# Shaping a minibinder against a GAF domain protein

Our target is a GAF domain-containing protein from Thermodesulfobacteriota, and the sequence we work with may be just one domain of it. The site spans helices, strands and loops, and it mixes aromatic and aliphatic side chains with charged ones.

Here is the target: MNEEILEIVKKNEEIARKFSRIETKISSASSVHELFEVLLPGIEEEFEIPFVWLSLVANGKVSSLAETLYSSEIFKDRLNIIEQAAFLDLIAHDTMPVLANGDLKPFYKLFPQSKKFLIKSLAIAPLALDGDIIGSLNHGDFSRLRYQSGMDTSLLARLATNVAYCLSNIMAREK

And here is the starting minibinder, 64 residues long: MRRVLRFRVDGDEFEAPVDSDIADFVMRLAERRGIELEVSPGEPGGFHLVAEIARGRSYFPVRA

Predicted complex (target, then binder):
Amino acid sequence: MNEEILEIVKKNEEIARKFSRIETKISSASSVHELFEVLLPGIEEEFEIPFVWLSLVANGKVSSLAETLYSSEIFKDRLNIIEQAAFLDLIAHDTMPVLANGDLKPFYKLFPQSKKFLIKSLAIAPLALDGDIIGSLNHGDFSRLRYQSGMDTSLLARLATNVAYCLSNIMAREK
Amino acid sequence: MRRVLRFRVDGDEFEAPVDSDIADFVMRLAERRGIELEVSPGEPGGFHLVAEIARGRSYFPVRA
């Protein structure tokens, strides 16, 4: 076996284990607050990502979720509300993550205001409930090279699917 | 008299207030990686910390 290929496989397996650890931690969350208290630091710790935040589409389906998160001192600076039409212009027509590192001005509607000039590359992972896109899990970095179009986002997409599933279960229990 | 942390990533320079969550992240990363923070001369009543910070860990698998 080629040593270069073996090294790639080993690194990819380590990345997959990190995603699995995060997914395991969120699977036991019993509330929306607990879900994001586990998720956001989990991503930061496993991958050393300086900017991790949530965008929610402004509609009635997620209004109680937004209220819950705004009431938290921890999350009020990690939540962005965006109009549905504006959000859909920024993502692909499906739940495939979007990566950007060039001119980020078109994406500034997603950004926390205090941090937009610190973010030089961006990863957006859409979240969907019952086929409806409700927002995204967002990632920013100081480096222009962290998130680039063409990178393999399959594990991030899987994480986003798991987050949406956990969220759906929690919201169903809180009715 | 706000103190700031200055740092570099891939040749780009950044600033954040020392008491901010960004400065906290950068200082924790520097400590974890054994990166020494340098204190630069600043205006009276303040100082600057200077560090070169490597990129975080890979988030995406590499295609073979």

The binder meets the site in two regions. Two strands and a helix gather around target Phe142 and extend to target Glu48, while the C-terminal loop runs past target Phe47 and Leu156 toward the target's N-terminal helix.

Every structure and binding effect here is a computed prediction, and none has been measured. At each step we mutate the current lead, meaning the best design so far, and keep the change only if it ranks better.

## The C-terminal loop and the helix

Step 1 is A64Y, and predicted binding is essentially unchanged. The binder's terminal alanine only grazes target Ile8, whereas tyrosine lies across target Ile5, Ile8 and Val9. A ring seems a natural partner for this hydrophobic patch, but the added contact brings no clear gain, and we keep the starting design.

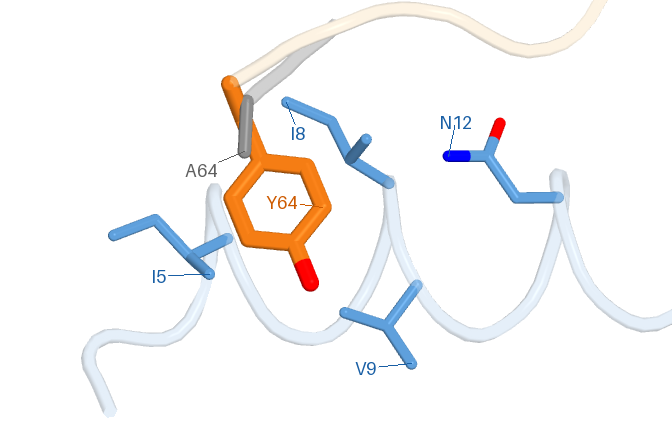
A64Y is shown with the old side chain in gray, the new one in orange, and target Ile5, Ile8, Val9 and Asn12 in blue. These views use one predicted model apiece and draw its polar contacts as dashes; the discussion ignores those that don't recur across predictions.

Step 2, S58L, ranks worse. Serine sits at the fringe of target Ile15 and Phe47, and leucine merely brushes target Lys11, Ile15 and Met151. Next door, binder Arg57 loses its backbone hydrogen bond to target Phe47, so the larger side chain may disturb the loop without finding a pocket.

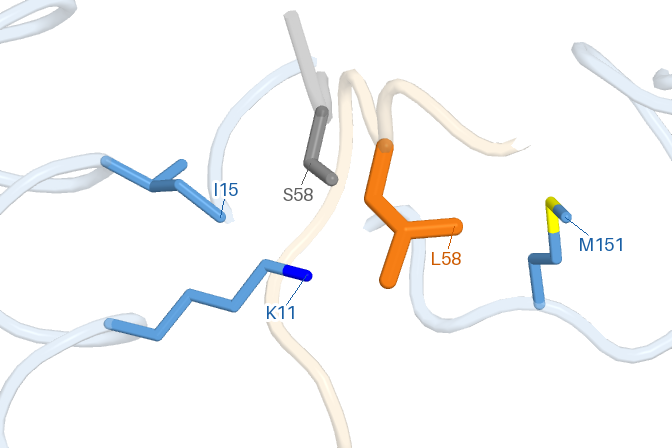
S58L appears with target Lys11, Ile15 and Met151.

In step 3 we try F25M, which is predicted to be severely damaging. From the binder's helix, phenylalanine covers target Glu44, Glu48, Ile49, Pro50 and Phe142. Methionine reaches only target Pro50 and Phe51, and binder Arg32 loses its salt bridge to target Glu48. A flexible chain apparently cannot replace the broad ring.

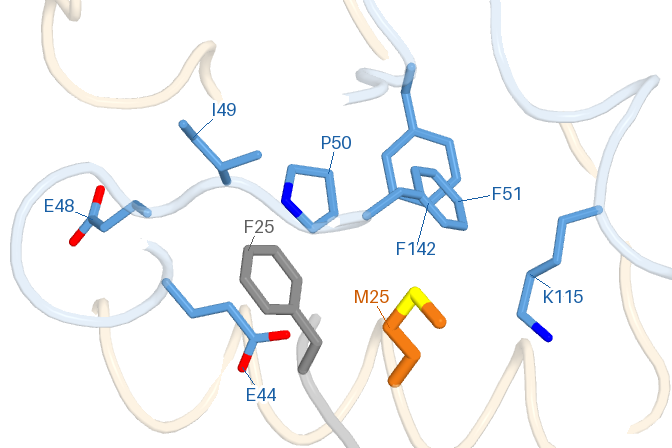
F25M is drawn among target Glu48, Ile49, Pro50, Phe51 and Phe142.

With R33A in step 4, predicted binding is reduced. Arginine forms a salt bridge with target Glu48, while alanine makes no lasting contact. Binder Arg57 also loses its hold on target Phe47, which suggests that this charge pair helps position the loop as well.

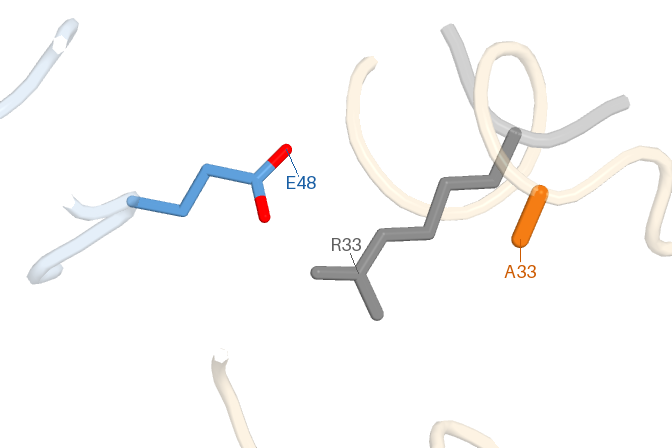
R33A is shown beside target Glu48.

Step 5, V62L, is predicted to be tolerated. The backbone hydrogen bond to target Asn12 survives, as we might expect of a bond that needs no side chain. Leucine also reaches target Ile8, but without clear benefit, so we leave it behind.

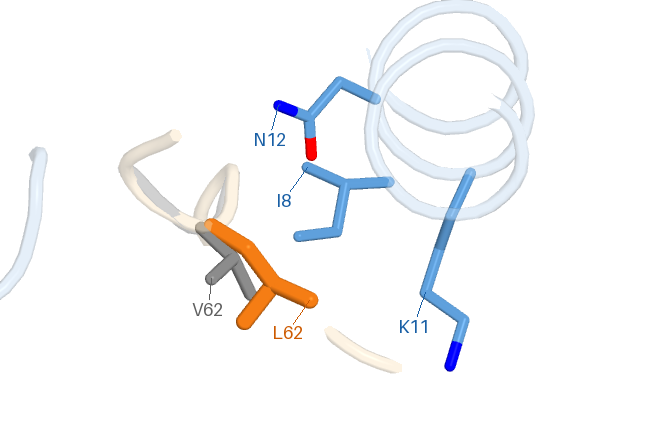
V62L appears with target Ile8, Lys11 and Asn12.

## The strands and the loop

Step 6 combines F7N/F14Y/F60L and scores far below the current lead. Beforehand, binder Phe7 rests on target Phe142, and binder Phe14 on target Leu118, Lys120 and Phe142. Binder Phe60 nestles among target residues including Leu99, Tyr147, Met151 and Leu156. The variant cannot be placed reliably on the target. Lost hydrophobic contact is a plausible cause, but we cannot single out a mutation.

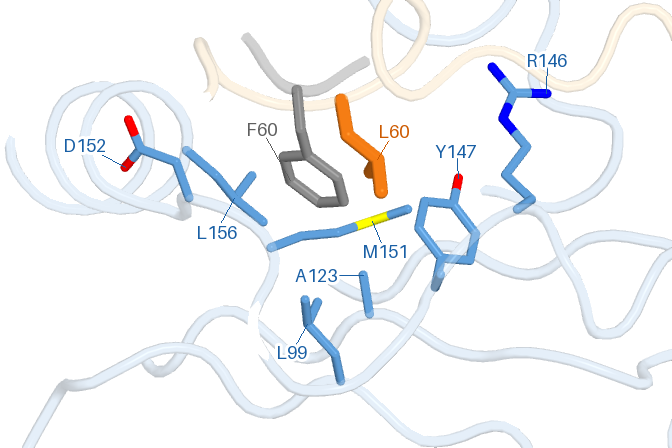
F60L is drawn among target Leu99, Tyr147, Met151, Asp152 and Leu156.

Step 7 is V50K, and predicted binding is improved. Neither valine nor lysine at this binder loop position keeps a steady contact with the target, and binder Arg63 stops leaning on target Asp152. The contacts do not explain the gain. We carry V50K forward in the current lead.

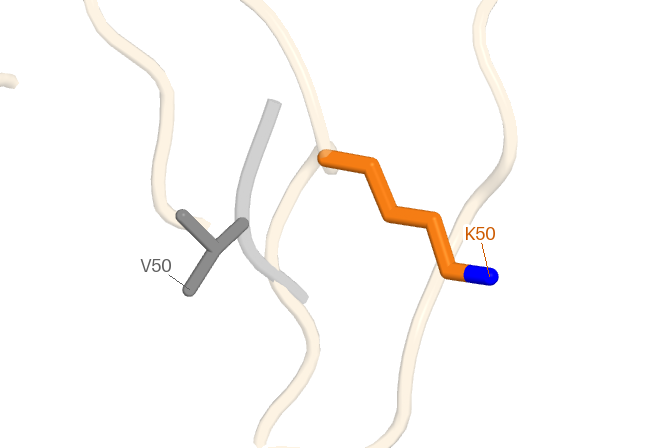
V50K is shown with the old binder laid onto the new pose and no target residue near enough to draw.

Step 8 takes F14Y alone, and it ranks far worse. Tyrosine stays against target Phe142 and adds a hydrogen bond to its backbone, but gives up target Leu118 and Lys120. Binder Ile22 also parts from target Leu118, and binder Val26 from target Phe142. Accommodating the hydroxyl seems to loosen the whole hydrophobic cluster, so a new hydrogen bond can cost more than it returns.

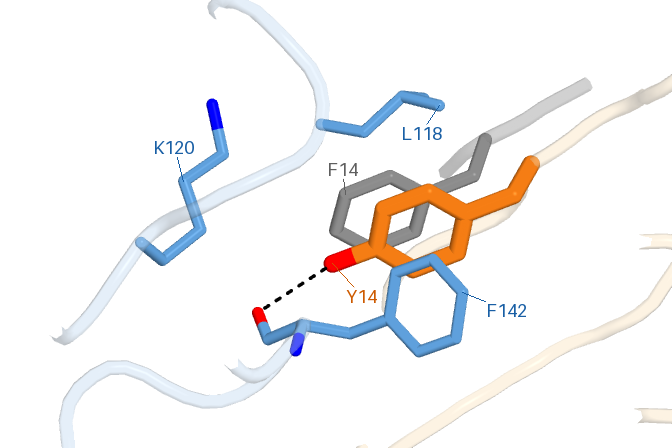
F14Y appears with target Leu118, Lys120 and Phe142.

## Around target Phe47 and Phe142, and out to the tail

For step 9 we make R57S/Y59H/P61R, a set predicted to be very harmful. Binder Arg57 has a salt bridge to target Glu48 and a backbone hydrogen bond to target Phe47, and serine keeps neither. Binder Tyr59 sits among target Phe19, Ile43, Phe47, Ile49 and Leu156 and hydrogen-bonds to target His139, whereas histidine retains only Phe47.

Replacing the proline, binder Arg61 gains a salt bridge to target Asp152 and a hydrogen bond to target Ser154. The losses probably outweigh these gains, though we cannot separate the mutations.

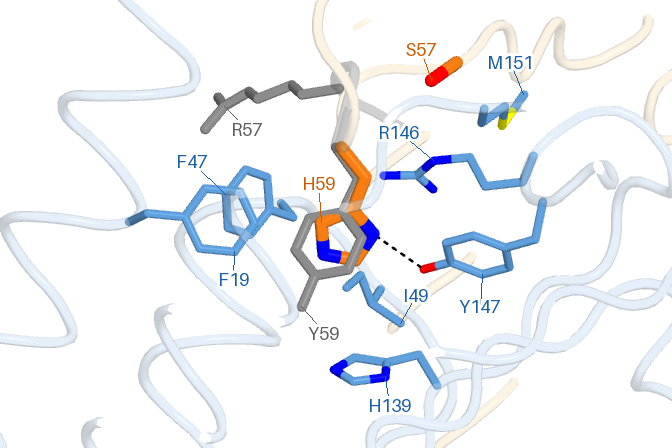
Y59H and R57S are shown with target Phe19, Phe47, Ile49, His139 and Arg146.

Step 10, F7S/D10E/F25W, also ranks far worse. In the current lead, binder Phe7 and Phe25 both touch target Phe142, and binder Asp10 hydrogen-bonds to target Ser143. No trustworthy arrangement emerges for the variant, so its contacts are unknown. Removing one ring while enlarging another may spoil the fit.

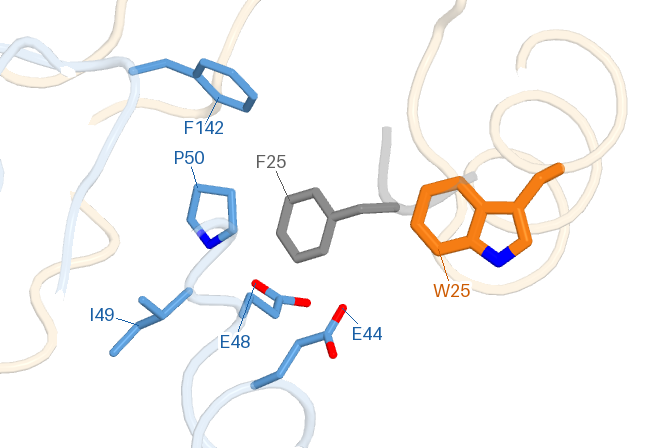
F25W is laid onto the earlier design's pose, beside target Glu44, Glu48, Ile49, Pro50 and Phe142.

Step 11 returns to A64Y, now alongside V50K, and it is predicted to be harmless. Tyrosine again extends alanine's light touch on target Ile8 across target Ile5, Ile8 and Val9, and binder Arg63 regains target Asp152. With no clear advantage, the current lead stays.

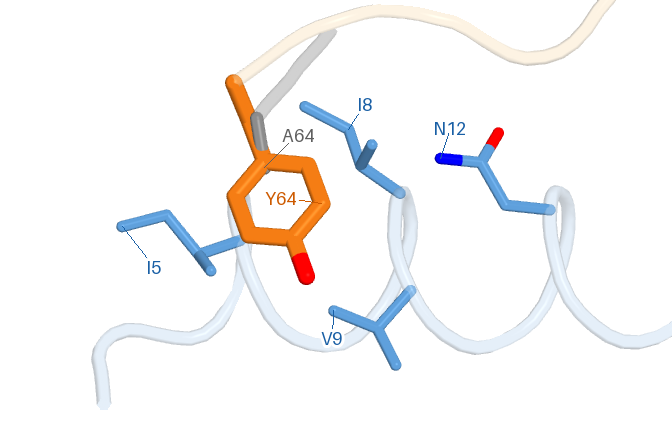
A64Y is drawn beside target Ile5, Ile8, Val9 and Asn12.

In step 12, with F14Y/F25Y/Y59L, predicted binding is sharply reduced. Binder Tyr14 and Tyr25 add hydrogen bonds to the target backbone, at Phe142 and Glu48 respectively, but Tyr14 loses target Lys120. Binder Leu59 keeps target Phe19, Phe47 and Ile49 while losing Ile43, Leu156 and the bond to His139. Since F14Y alone already ranks far worse, we learn little about its companions.

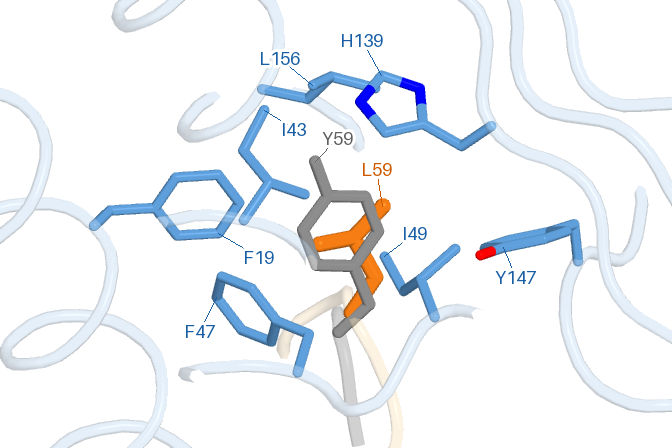
Y59L appears among target Phe19, Ile43, Phe47, Ile49, His139 and Leu156.

## The loop near target Arg146

Step 13 brings R55F/G56Y/P61Y, which scores below the current lead. Binder Phe55 keeps the arginine's contacts with target Leu145 and Arg146 but loses Ser143. Binder Tyr56 leans on target Asp141 and Arg146, where glycine makes little contact, and binder Tyr61 meets the same partners as proline. Meanwhile, binder Arg57 loses its backbone bond to target Phe47. Together, the rings may push the loop out of position.

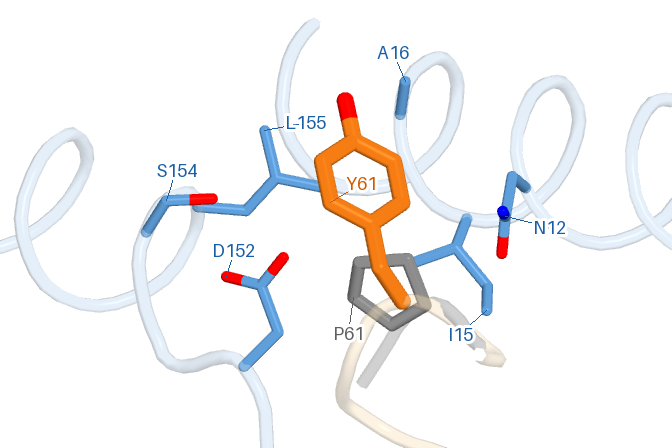
P61Y is shown with target Asn12, Ile15, Asp152 and Leu155.

Step 14 is A54S, and predicted binding is about the same. Neither side chain engages the target steadily, which fits a neutral result, and we keep alanine.

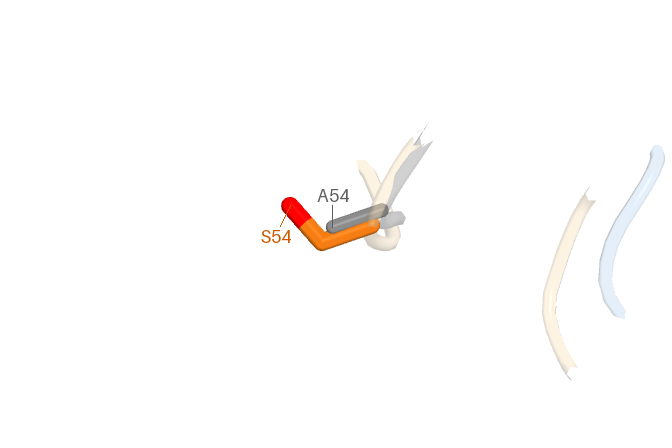
A54S is shown with no target residue within drawing distance.

## The helix face and its neighbours

Step 15, V26Y, is predicted to be highly damaging. Valine sits against target Phe142. Tyrosine touches target Pro50 as well, but the binder shifts: its Phe14 leaves target Leu118 and Lys120, and its Ile22 also leaves Leu118. There is probably too little room here for a large ring.

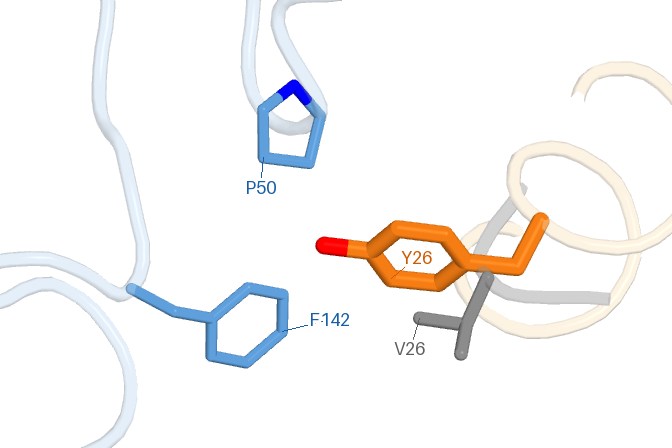
V26Y is drawn beside target Pro50 and Phe142.

Step 16 joins I22V/V62T/A64Y and scores above the current lead. Binder Val22 keeps isoleucine's contacts with target Phe51, Lys115, Leu118 and Phe142, and neighbouring binder Asp21 gains a salt bridge to target Lys115. Binder Thr62 preserves the backbone bond to target Asn12 and adds contact with Ile8, while binder Tyr64 covers target Ile5, Ile8 and Val9.

A64Y alone makes no clear difference, so the gain presumably involves the other mutations or their combination. All three join V50K in the current lead.

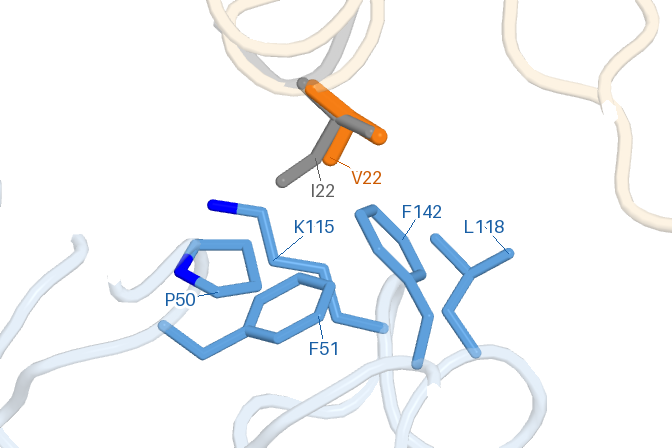
I22V appears with target Pro50, Phe51, Lys115, Leu118 and Phe142.

Step 17 is R33I, and it ranks far worse. Like alanine earlier, isoleucine gives up the salt bridge to target Glu48 and finds no stable contact in its place. Both a small and a bulky neutral residue fall short, which points to arginine's charge and reach.

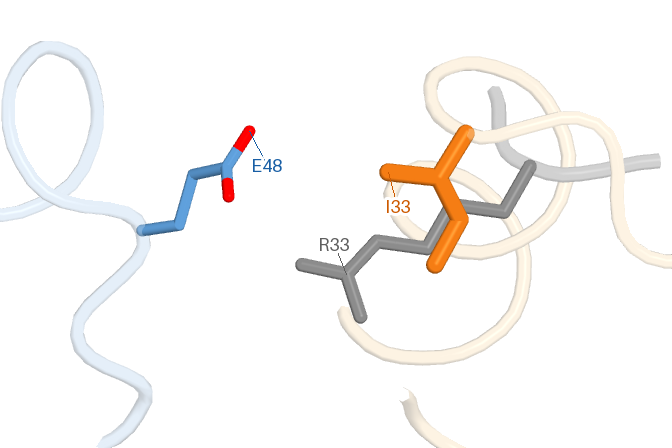
R33I is shown beside target Glu48.

With G56W in step 18, predicted binding is greatly reduced. Glycine only skims target Phe47, Glu48 and Arg146. Tryptophan reaches target Phe142, but binder Arg55 loses target Ser143 and Arg146, and binder Arg57 loses its backbone bond to target Phe47. That bond also disappears in the variant containing G56Y, so glycine may allow a loop shape that bulky residues hinder.

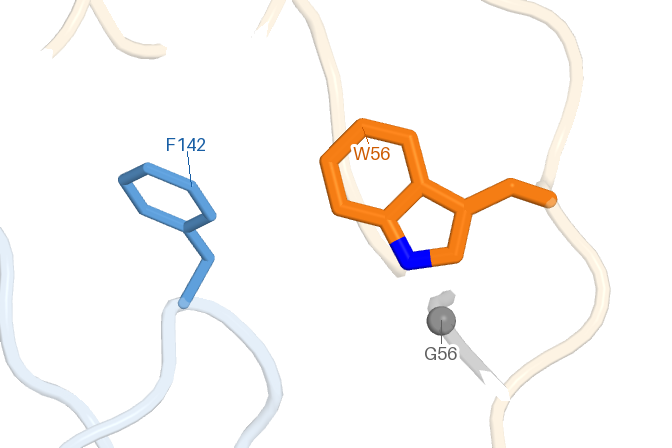
G56W is drawn near target Phe142, with the old binder laid onto the new pose.

## The whole interface

The best design overall comes from step 16. It carries I22V/V50K/V62T/A64Y, ranks far better than the start, and has a confidently predicted interface.

Its sequence is: MRRVLRFRVDGDEFEAPVDSDVADFVMRLAERRGIELEVSPGEPGGFHLKAEIARGRSYFPTRY

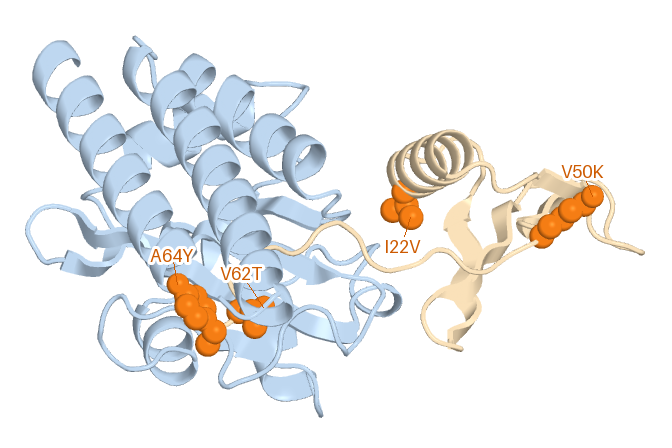
The final complex shows the target in pale blue and the binder in pale orange, with side chains that differ from the start as orange spheres.

So what does this target want? Around target Phe142, the predictions favor a closely fitted hydrophobic cluster, with phenylalanine at binder positions 14 and 25 and compact aliphatic residues at 22 and 26. Binder Phe7 belongs to this cluster too, though we never change it alone. At target Glu48 they favor positive charge, most clearly binder Arg33, with binder Arg32 and Arg57 sharing that partner.

In the binder's loop, the favored design keeps Gly56 and Ser58 small, and its Arg57 backbone bonds to target Phe47. Binder Tyr59 and Phe60 occupy largely hydrophobic surfaces, with the tyrosine also bonding to target His139, although the evidence for these rings comes only from contacts and combined mutations. Binder positions 54, 62 and 64 are more forgiving, and lysine is favored at 50 for reasons we cannot see.

The predictions argue against a hydroxyl on the ring at binder position 14, methionine at 25, a neutral residue at 33, and added bulk at 26, 56 or 58. They favor seeking new contacts only where the existing ones around target Phe142, Glu48 and Phe47 stay intact.